Antibody side-chain changes at a helical site on a TolC family protein

The site on this TolC family protein from a Rhodospirillaceae bacterium posed a problem of mixed chemistry. Its largely helical surface set aromatic and aliphatic side chains among acids, bases and amides, so an antibody Fv had to cover nonpolar patches without stranding the polar groups beside them. All structures and effects on binding described here were computed, and none has been tested by experiment.

Target sequence: MKLSWQSLLTARNRLDLLENAVNIATEVFISRKKLREAGKETVINVLDAENEVSNAQINYTAASYDERLSIYQLLLSMGRLNPAFLNLS

Starting Fv: VH: EVQLVESGGGLVKPGGSLRLSCAASGYTSNIRAMHWVRQAPGKGLEWIGYIRPLLDETHYNEKFKTRFTISVDKAKNSAYLQMNSLRAEDTAVYYCTREEPGRYYFAYWGQGTLVTVSS VL: DIQMTQSPSSLSASVGDRVTITCRASEDINDFLAWYQQKPGKVPKLLIYDASNLQTGVPSRFSGTGSGTDYTLTISSLQPEDVATYFCQQYTILSYTFGQGTKLEIK

Backbone model:
Amino acid sequence: MKLSWQSLLTARNRLDLLENAVNIATEVFISRKKLREAGKETVINVLDAENEVSNAQINYTAASYDERLSIYQLLLSMGRLNPAFLNLS
Amino acid sequence: EVQLVESGGGLVKPGGSLRLSCAASGYTSNIRAMHWVRQAPGKGLEWIGYIRPLLDETHYNEKFKTRFTISVDKAKNSAYLQMNSLRAEDTAVYYCTREEPGRYYFAYWGQGTLVTVSS
Amino acid sequence: DIQMTQSPSSLSASVGDRVTITCRASEDINDFLAWYQQKPGKVPKLLIYDASNLQTGVPSRFSGTGSGTDYTLTISSLQPEDVATYFCQQYTILSYTFGQGTKLEIK
Repeated sequence: MKLSWQSLLTARNRLDLLENAVNIATEVFISRKKLREAGKETVINVLDAENEVSNAQINYTAASYDERLSIYQLLLSMGRLNPAFLNLS
Repeated sequence: EVQLVESGGGLVKPGGSLRLSCAASGYTSNIRAMHWVRQAPGKGLEWIGYIRPLLDETHYNEKFKTRFTISVDKAKNSAYLQMNSLRAEDTAVYYCTREEPGRYYFAYWGQGTLVTVSS
Repeated sequence: DIQMTQSPSSLSASVGDRVTITCRASEDINDFLAWYQQKPGKVPKLLIYDASNLQTGVPSRFSGTGSGTDYTLTISSLQPEDVATYFCQQYTILSYTFGQGTKLEIK
């Protein structure tokens, strides 16, 4: 039981860090787009920044599924998993 | 520093609708998970629901999910609470809140916006 | 949903008194409990998180104890500025419920 709660807390912490990584990558991308419009940035560097946003979003989405799985595993260990939880949208 | 500002409160008749806004700014001004919480005058706090904008994911307190909808405008860094079929018991100060990073307790609160539902 | 019941609903105490406020959960919440202070006319402020951890900037006279279903907020020596309503909140699994609040006044 306590190990399952710690796994959930760890998953929540990782989710927050990865959300922040998406936000940072997005700020870099926006900044490089503005520099490109001013002639101070290469197209390749703008595309690299866009790719980093996509990579960060993939990692964040994966972490969100890991959090959801940790929740279901905790509910299962407590004997409280039921169809209503499985239909969470 | 994180700043949250609610707006859109006011007087509305029973059965009416109202849309509240929450604008986020400050040190962590990027779009993040946002909660709505309300407090009836002289009463306790009641959680309404949340949105995770980057996942388009919402969760609601069952009490409100048929009448209230949470949405986000990422371009404006703003979240919204659409309230329909309002009743007198919905009279409250409505807060937007944000969690402490990695936790689910509310470290950041806006100033609140008052919604009054009366004939 | 997990119900949170606070006791007492209100209390009066003198400056310097030791004050305790309790919160009972309808099921085990594994220390996922926060305490908030709301002064008259102000927004809630976080005091204690994870049942016993003092938030930065909160005076050391505030403390939290408890486990399982029973939790306690203690003010070791009441000060005039502690006049407020105090709320507990559980945040275990996709559920966020508050206690009804405890109004604290100075005699």

Residues were numbered sequentially along each chain, without an antibody numbering scheme. Antibody residues are marked as heavy-chain or light-chain, and all others belong to the target. The starting design served as the first running best.

1. Changing heavy-chain leucine 54 to phenylalanine and light-chain isoleucine 93 to valine gave a looser predicted hold than the running best. The leucine, in CDR-H2, had rested against target Tyr60, while the isoleucine, in CDR-L3, had reached Trp5, Ile71, Leu74 and Leu75. The variant could not be placed reliably. Valine, one carbon smaller, may have underfilled that hydrophobic patch, but the two effects were inseparable.

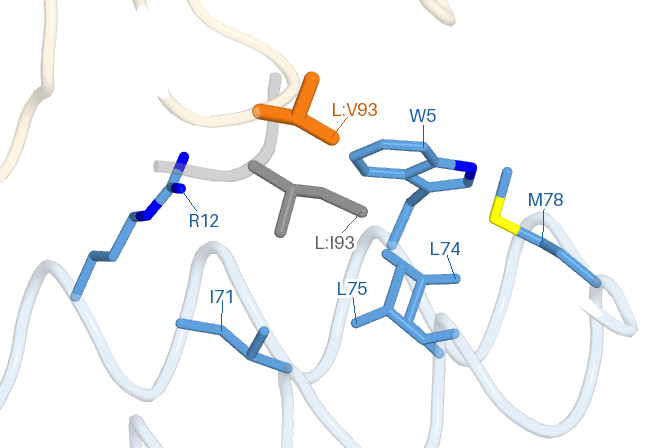
Light-chain isoleucine 93 to valine, overlaid on the earlier pose near Trp5, Ile71, Leu74 and Leu75, with the old side chain gray, the new one orange and target residues blue. In every panel, a dashed line is a polar contact in that particular model; the description keeps to bonds found in a majority of the models.

2. With heavy-chain asparagine 30 changed to methionine and heavy-chain arginine 52 to glutamate, predicted affinity went down. The asparagine, in CDR-H1, had touched target Asn23, and the arginine, in CDR-H2, had formed a salt bridge with Glu67. No dependable structure emerged, although placing one carboxylate opposite another was a plausible source of repulsion.

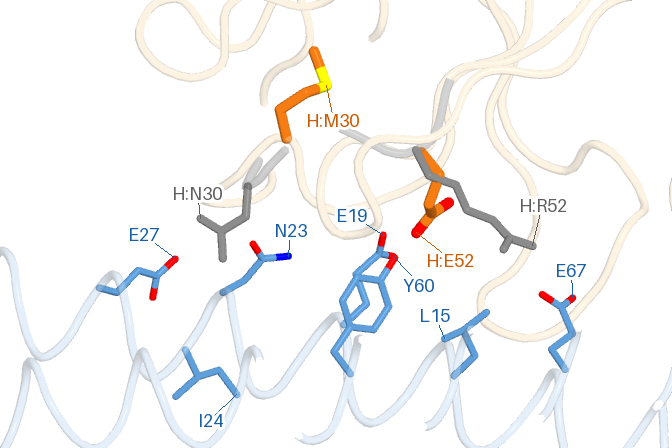
Heavy-chain arginine 52 to glutamate and asparagine 30 to methionine, overlaid on the earlier pose near Asn23, Tyr60 and Glu67.

3. The variant changing heavy-chain leucine 54 to lysine and light-chain phenylalanine 32 to leucine yielded predicted parity. The long lysine kept the contact with target Tyr60, reached Val22, and added hydrogen bonds to Asn23 and, through backbone, with Gln57. In CDR-L1, leucine met Trp5 as phenylalanine had. The cost of desolvating lysine, or the smaller surface of leucine, may have offset the additions.

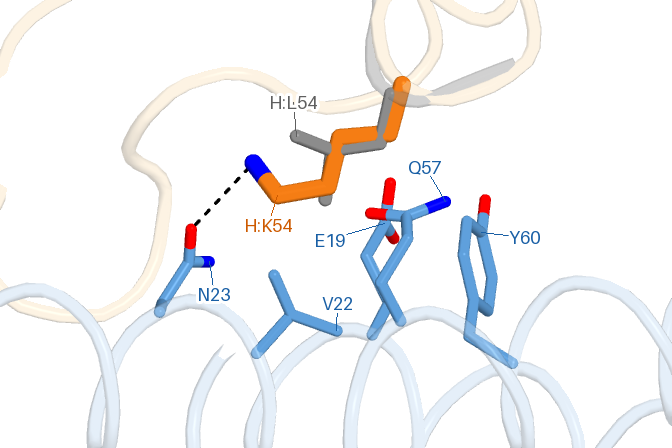
Heavy-chain leucine 54 to lysine, with Val22, Asn23, Gln57 and Tyr60.

4. After heavy-chain arginine 103 was changed to asparagine and light-chain asparagine 30 to methionine, modelled affinity probably stayed level with the running best. The arginine, in CDR-H3, had lain along target Leu9 and hydrogen-bonded to Asn13; its shorter replacement made a backbone hydrogen bond with Arg12 instead. The methionine, in CDR-L1, exchanged Trp5 for Met1 and Met78, and light-chain Thr92 also left Trp5. Contacts seemed to have been traded evenly.

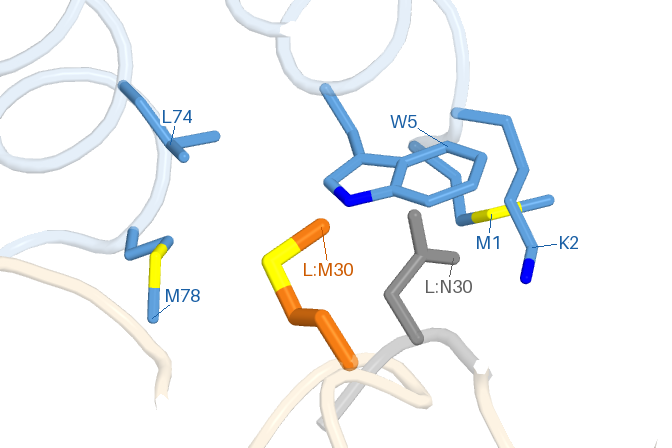
Light-chain asparagine 30 to methionine, with Met1, Trp5 and Met78.

5. Changing heavy-chain isoleucine 31 to leucine and heavy-chain histidine 59 to proline left the predicted hold neither firmer nor looser. In CDR-H1, leucine settled against target Asn23, which isoleucine had only grazed. In CDR-H2, proline gave up the histidine's contact with Leu88. Either both contacts mattered little or their effects cancelled.

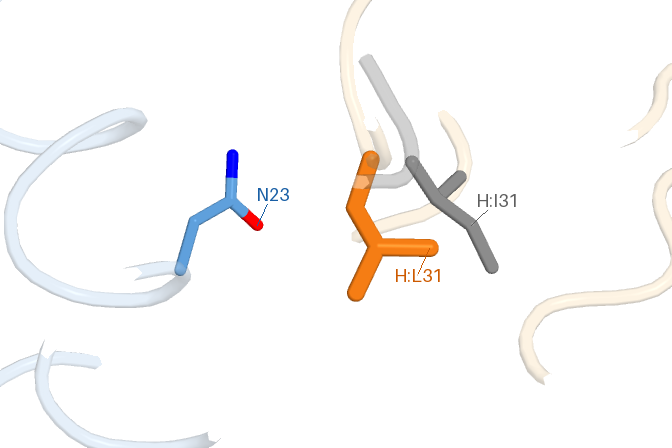
Heavy-chain isoleucine 31 to leucine, beside Asn23.

6. With heavy-chain leucine 54 changed to phenylalanine and light-chain asparagine 30 to isoleucine, computed affinity held steady. In a shifted pose, the ring extended from target Tyr60 to Glu19, Val22 and Asn23, and the isoleucine left Trp5 for Leu74 and Met78. Light-chain Asp28 gained a backbone hydrogen bond with Arg80, but light-chain Thr92 lost Trp5 and light-chain Leu94 lost Ile71. Since phenylalanine was tolerated here, suspicion in variant 1 fell more on the valine.

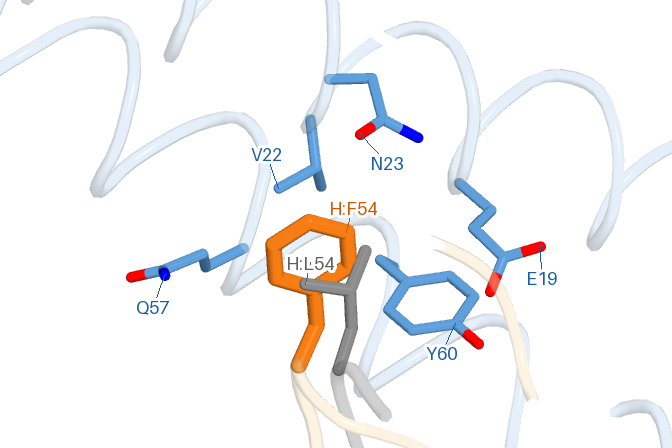
Heavy-chain leucine 54 to phenylalanine, with Glu19, Val22, Asn23 and Tyr60.

7. Changing heavy-chain glutamate 57 to valine and heavy-chain glycine 102 to serine brought a predicted loss. The glutamate, in CDR-H2, had paired with target Arg68, and the glycine, in CDR-H3, had skimmed Leu9, Arg12, Asn13 and Asp16. The new arrangement was uncertain. Valine could not keep the ion pair, and serine may have crowded the helix or strained the loop.

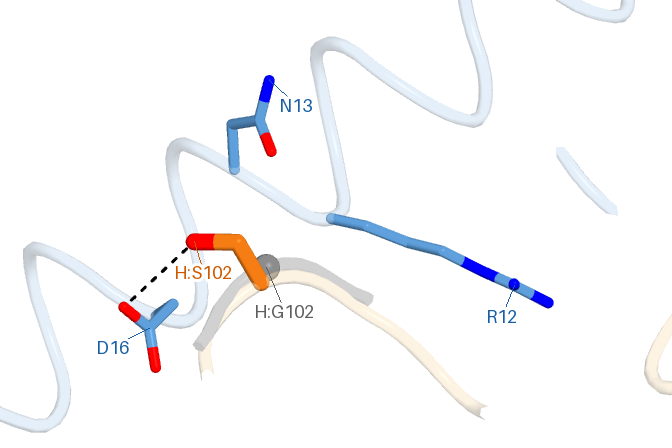
Heavy-chain glycine 102 to serine, near Arg12, Asn13 and Asp16.

8. The variant changing heavy-chain arginine 103 to glutamine and light-chain tyrosine 91 to lysine probably matched the running best in modelled affinity. Glutamine kept no lasting contact in place of those with target Leu9 and Asn13. In CDR-L3, lysine brought positive charge near Arg12, which tyrosine had merely brushed, and heavy-chain Leu55 lost Ser64. These contacts did not explain the parity, though variants 4 and 8 together suggested that the arginine was dispensable.

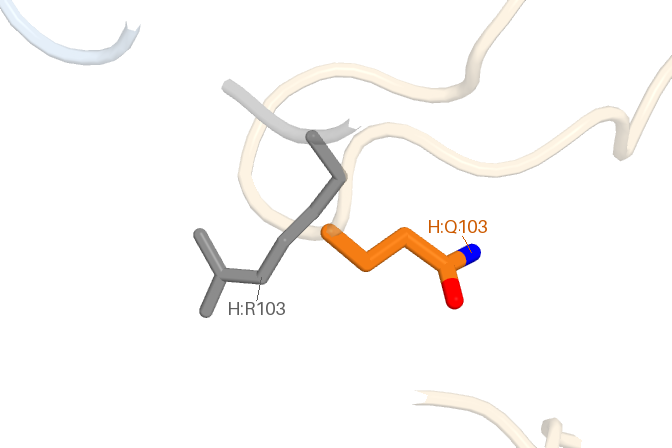
Heavy-chain arginine 103 to glutamine, with the old binder overlaid on the new pose and no target residue near enough to draw.

9. Changing heavy-chain leucine 54 to proline and light-chain threonine 92 to aspartate made the predicted hold far looser. The leucine had contacted target Tyr60 and the threonine, in CDR-L3, Trp5; their replacements could not be located with confidence. Proline may have distorted CDR-H2, and a carboxylate beside the indole ring may have been costly to desolvate.

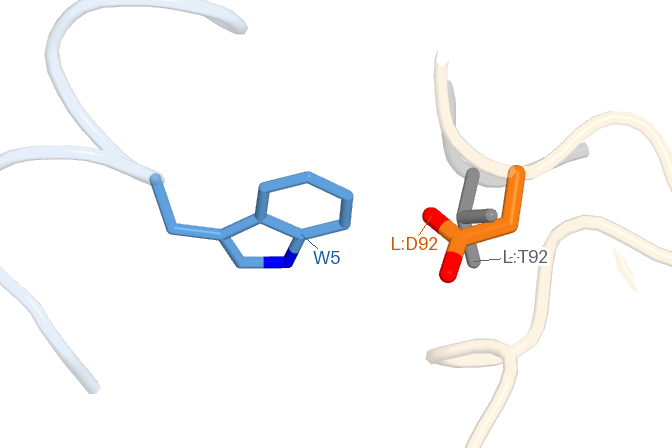
Light-chain threonine 92 to aspartate, beside Trp5.

10. With heavy-chain arginine 52 changed to tryptophan and light-chain tyrosine 91 to aspartate, predicted affinity held steady. Tryptophan abandoned the salt bridge with target Glu67 and lay against Tyr60 and Ser64, while aspartate turned a marginal contact with Arg12 into a salt bridge. The pose moved, bringing heavy-chain Ile31 onto Glu19, Val22 and Tyr60. The new contacts may have repaid the lost ion pair.

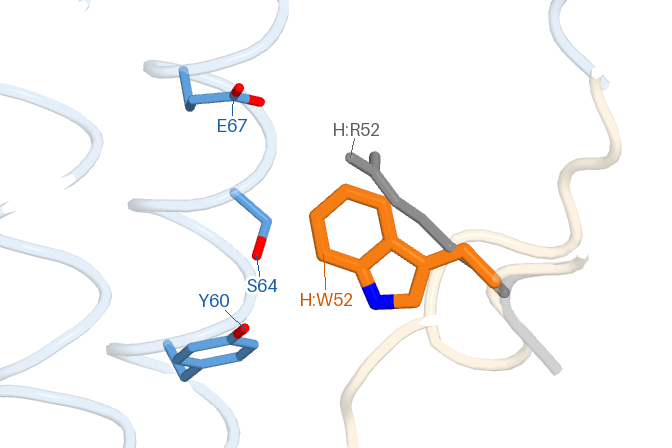
Heavy-chain arginine 52 to tryptophan near Tyr60, Ser64 and Glu67, with the old binder overlaid on the new pose.

11. Changing heavy-chain leucine 55 to isoleucine and light-chain leucine 94 to methionine yielded predicted parity. In CDR-H2, isoleucine retained target Tyr60 but not Ser64; in CDR-L3, methionine retained Ile71. Both changes preserved nonpolar character and approximate size, which probably explained the tolerance.

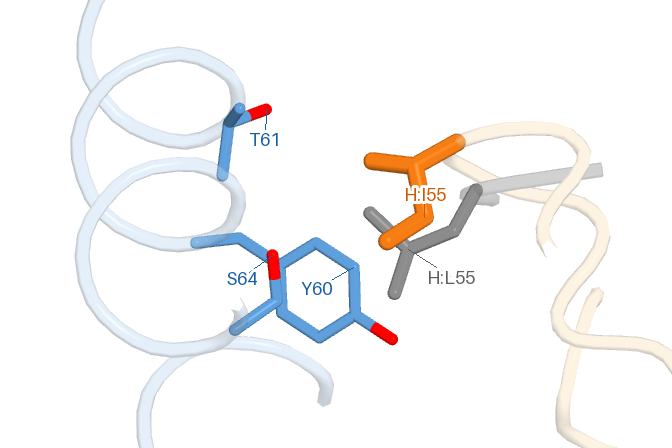
Heavy-chain leucine 55 to isoleucine, with Tyr60, Thr61 and Ser64.

12. After heavy-chain asparagine 30 was changed to threonine and light-chain leucine 94 to tyrosine, modelled affinity probably stayed level. Threonine let go of target Asn23, whereas tyrosine kept Ile71 and extended to Phe85. The light-chain position apparently had room for a ring, although the pair offered no net benefit.

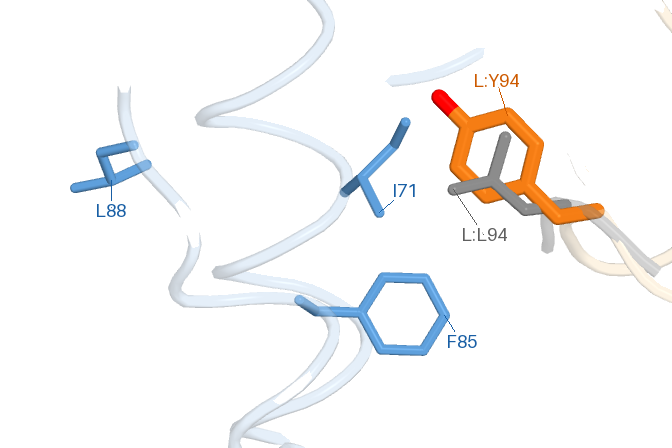
Light-chain leucine 94 to tyrosine, with Ile71, Phe85 and Leu88.

13. Changing heavy-chain arginine 32 to glycine and heavy-chain leucine 54 to phenylalanine gave a firmer predicted hold, and this variant became the running best. The arginine, in CDR-H1, had bridged target Asp16 and Glu19; glycine only grazed Glu19 and Tyr60. The pose shifted, and phenylalanine met Gln57 where leucine had met Tyr60. Heavy-chain Thr28 reached Glu27, heavy-chain Ser29 hydrogen-bonded to Asn23, and heavy-chain Ile31 met Val22. Heavy-chain Arg52 lost Glu67, and heavy-chain Leu55 lost Ser64. Broader seating of CDR-H1 may have outweighed the lost salt bridges, but neither change could be credited alone.

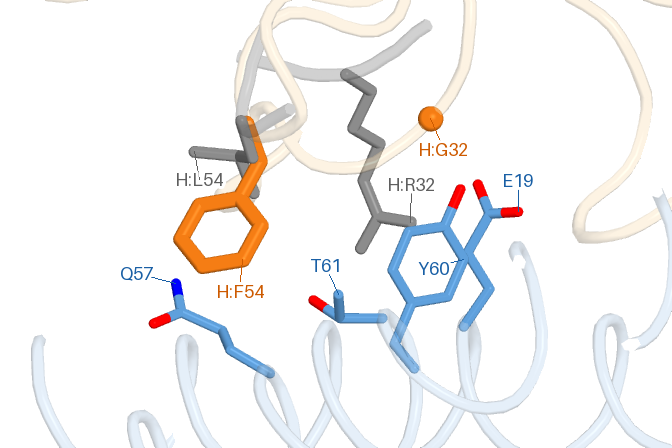
Heavy-chain arginine 32 to glycine and leucine 54 to phenylalanine near Glu19, Gln57 and Tyr60, with the old binder overlaid on the new pose.

14. With heavy-chain threonine 28 changed to arginine and heavy-chain glutamate 57 to glycine, computed affinity went down. The threonine had rested on target Glu27 and the glutamate had paired with Arg68. No trustworthy structure was obtained. Despite its complementary charge, arginine may have been too bulky for the seated CDR-H1, and glycine may have loosened CDR-H2.

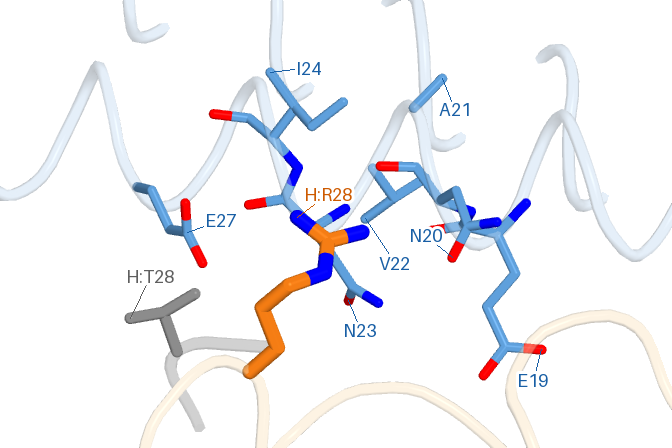
Heavy-chain threonine 28 to arginine, overlaid on the earlier pose near Asn23, Ile24 and Glu27.

15. Changing heavy-chain leucine 55 to glutamine and light-chain aspartate 28 to tyrosine brought a predicted gain, and both were carried forward. Leucine had contacted target Tyr60 and Thr61; glutamine kept Thr61 and hydrogen-bonded to Ser64, as no aliphatic side chain could. In CDR-L1, tyrosine lay against Trp5, which aspartate had scarcely reached. Heavy-chain Arg52 now met and hydrogen-bonded to Tyr60, and heavy-chain Ile31 reached Gln57. Better matching of amide to hydroxyl and ring to ring may have outweighed two losses: the salt bridge from heavy-chain Glu57 to Arg68 and the backbone hydrogen bond from heavy-chain Gly102 to Glu19.

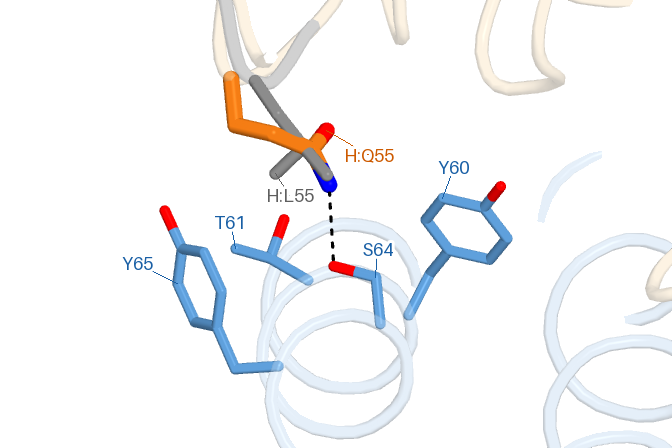
Heavy-chain leucine 55 to glutamine, with Tyr60, Thr61 and Ser64.

16. After heavy-chain histidine 59 was changed to glycine and light-chain asparagine 30 to tyrosine, modelled affinity probably sank below the running best. Glycine forfeited the histidine's packing and hydrogen bond with target Arg68. Tyrosine kept Trp5, added Leu74 and Met78, and hydrogen-bonded to the Met1 backbone. As the pose shifted, heavy-chain Glu57 regained Arg68, but heavy-chain Tyr50 and Arg52 lost their hydrogen bonds to Arg68 and Tyr60 respectively. Heavy-chain Ile31 left Gln57, and heavy-chain Arg103 pressed against the like-charged Arg12. Disruption around CDR-H2 plausibly cost more than the tyrosine supplied.

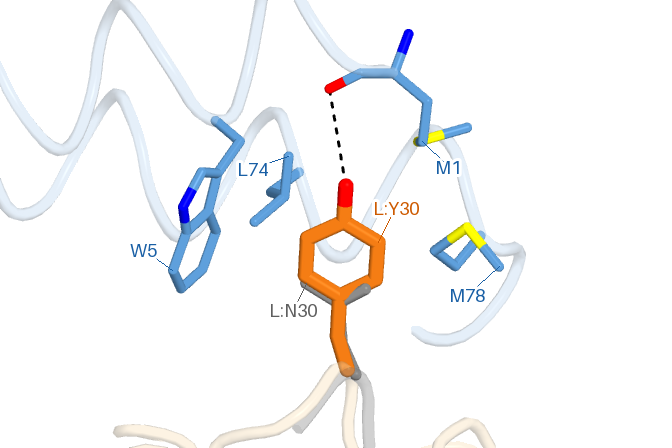
Light-chain asparagine 30 to tyrosine near Met1, Trp5, Leu74 and Met78, with the old binder overlaid on the new pose.

17. Changing heavy-chain glycine 32 to arginine and heavy-chain proline 101 to arginine gave a firmer predicted hold, and both were retained. The restored arginine replaced a glancing contact with packing and a salt bridge at target Glu19. In CDR-H3, arginine lay against Asp16, whereas proline had touched both Asp16 and Glu19. Light-chain Phe32 also reached Arg12. Positive charge probably suited this acidic stretch, so the glycine of variant 13 had not been a lasting requirement.

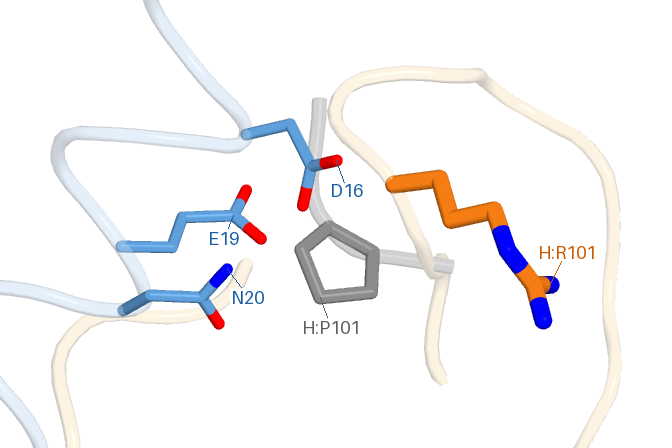
Heavy-chain proline 101 to arginine, with Asp16, Glu19 and Asn20.

Variant 17 was the best design overall, with predicted binding far better than at the start and an interface modelled with moderate confidence. It differed from the starting Fv by heavy-chain Phe54, Gln55 and Arg101 and light-chain Tyr28.

Final Fv: VH: EVQLVESGGGLVKPGGSLRLSCAASGYTSNIRAMHWVRQAPGKGLEWIGYIRPFQDETHYNEKFKTRFTISVDKAKNSAYLQMNSLRAEDTAVYYCTREERGRYYFAYWGQGTLVTVSS VL: DIQMTQSPSSLSASVGDRVTITCRASEYINDFLAWYQQKPGKVPKLLIYDASNLQTGVPSRFSGTGSGTDYTLTISSLQPEDVATYFCQQYTILSYTFGQGTKLEIK

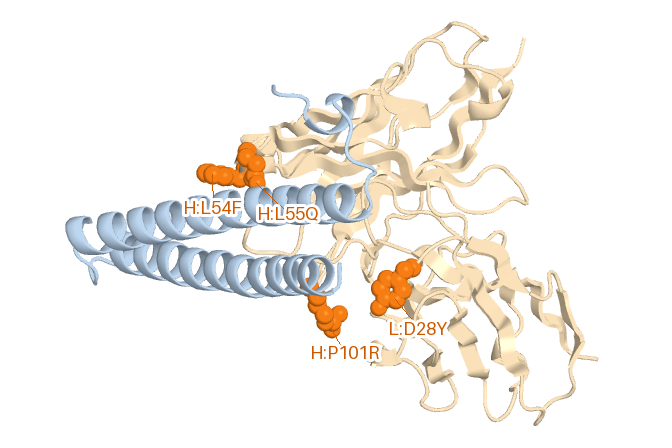
The final complex, with the target pale blue, the binder pale orange and the side chains that differ from the start as orange spheres.

The predictions favored aromatic and aliphatic cover of the target's nonpolar patch: light-chain Tyr28 and Phe32 at Trp5, and light-chain Ile93 and Leu94 at Ile71 and Leu75, with methionine or tyrosine tolerated in place of that leucine. They favored heavy-chain arginines 32 and 101 opposite Glu19 and Asp16, and modestly sized heavy-chain Thr28, Ser29 and Ile31 along Glu27, Asn23 and Val22. In CDR-H2, they favored heavy-chain Phe54 at Gln57, flanked by hydrogen-bonding side chains: heavy-chain Arg52 for Tyr60, heavy-chain Gln55 and Glu57 for Ser64, and heavy-chain Tyr50 and His59 for Arg68.

Because changes came in pairs, the cautions were provisional. The predictions disfavored above all heavy-chain proline 54 combined with light-chain aspartate 92. They also weighed against variants that shortened light-chain Ile93, put an acid at heavy-chain position 52, removed heavy-chain Glu57, or stripped heavy-chain His59 once it had engaged Arg68. Added contacts alone did not secure a predicted gain, and individual salt bridges could be surrendered when the surrounding loops appeared to fit better.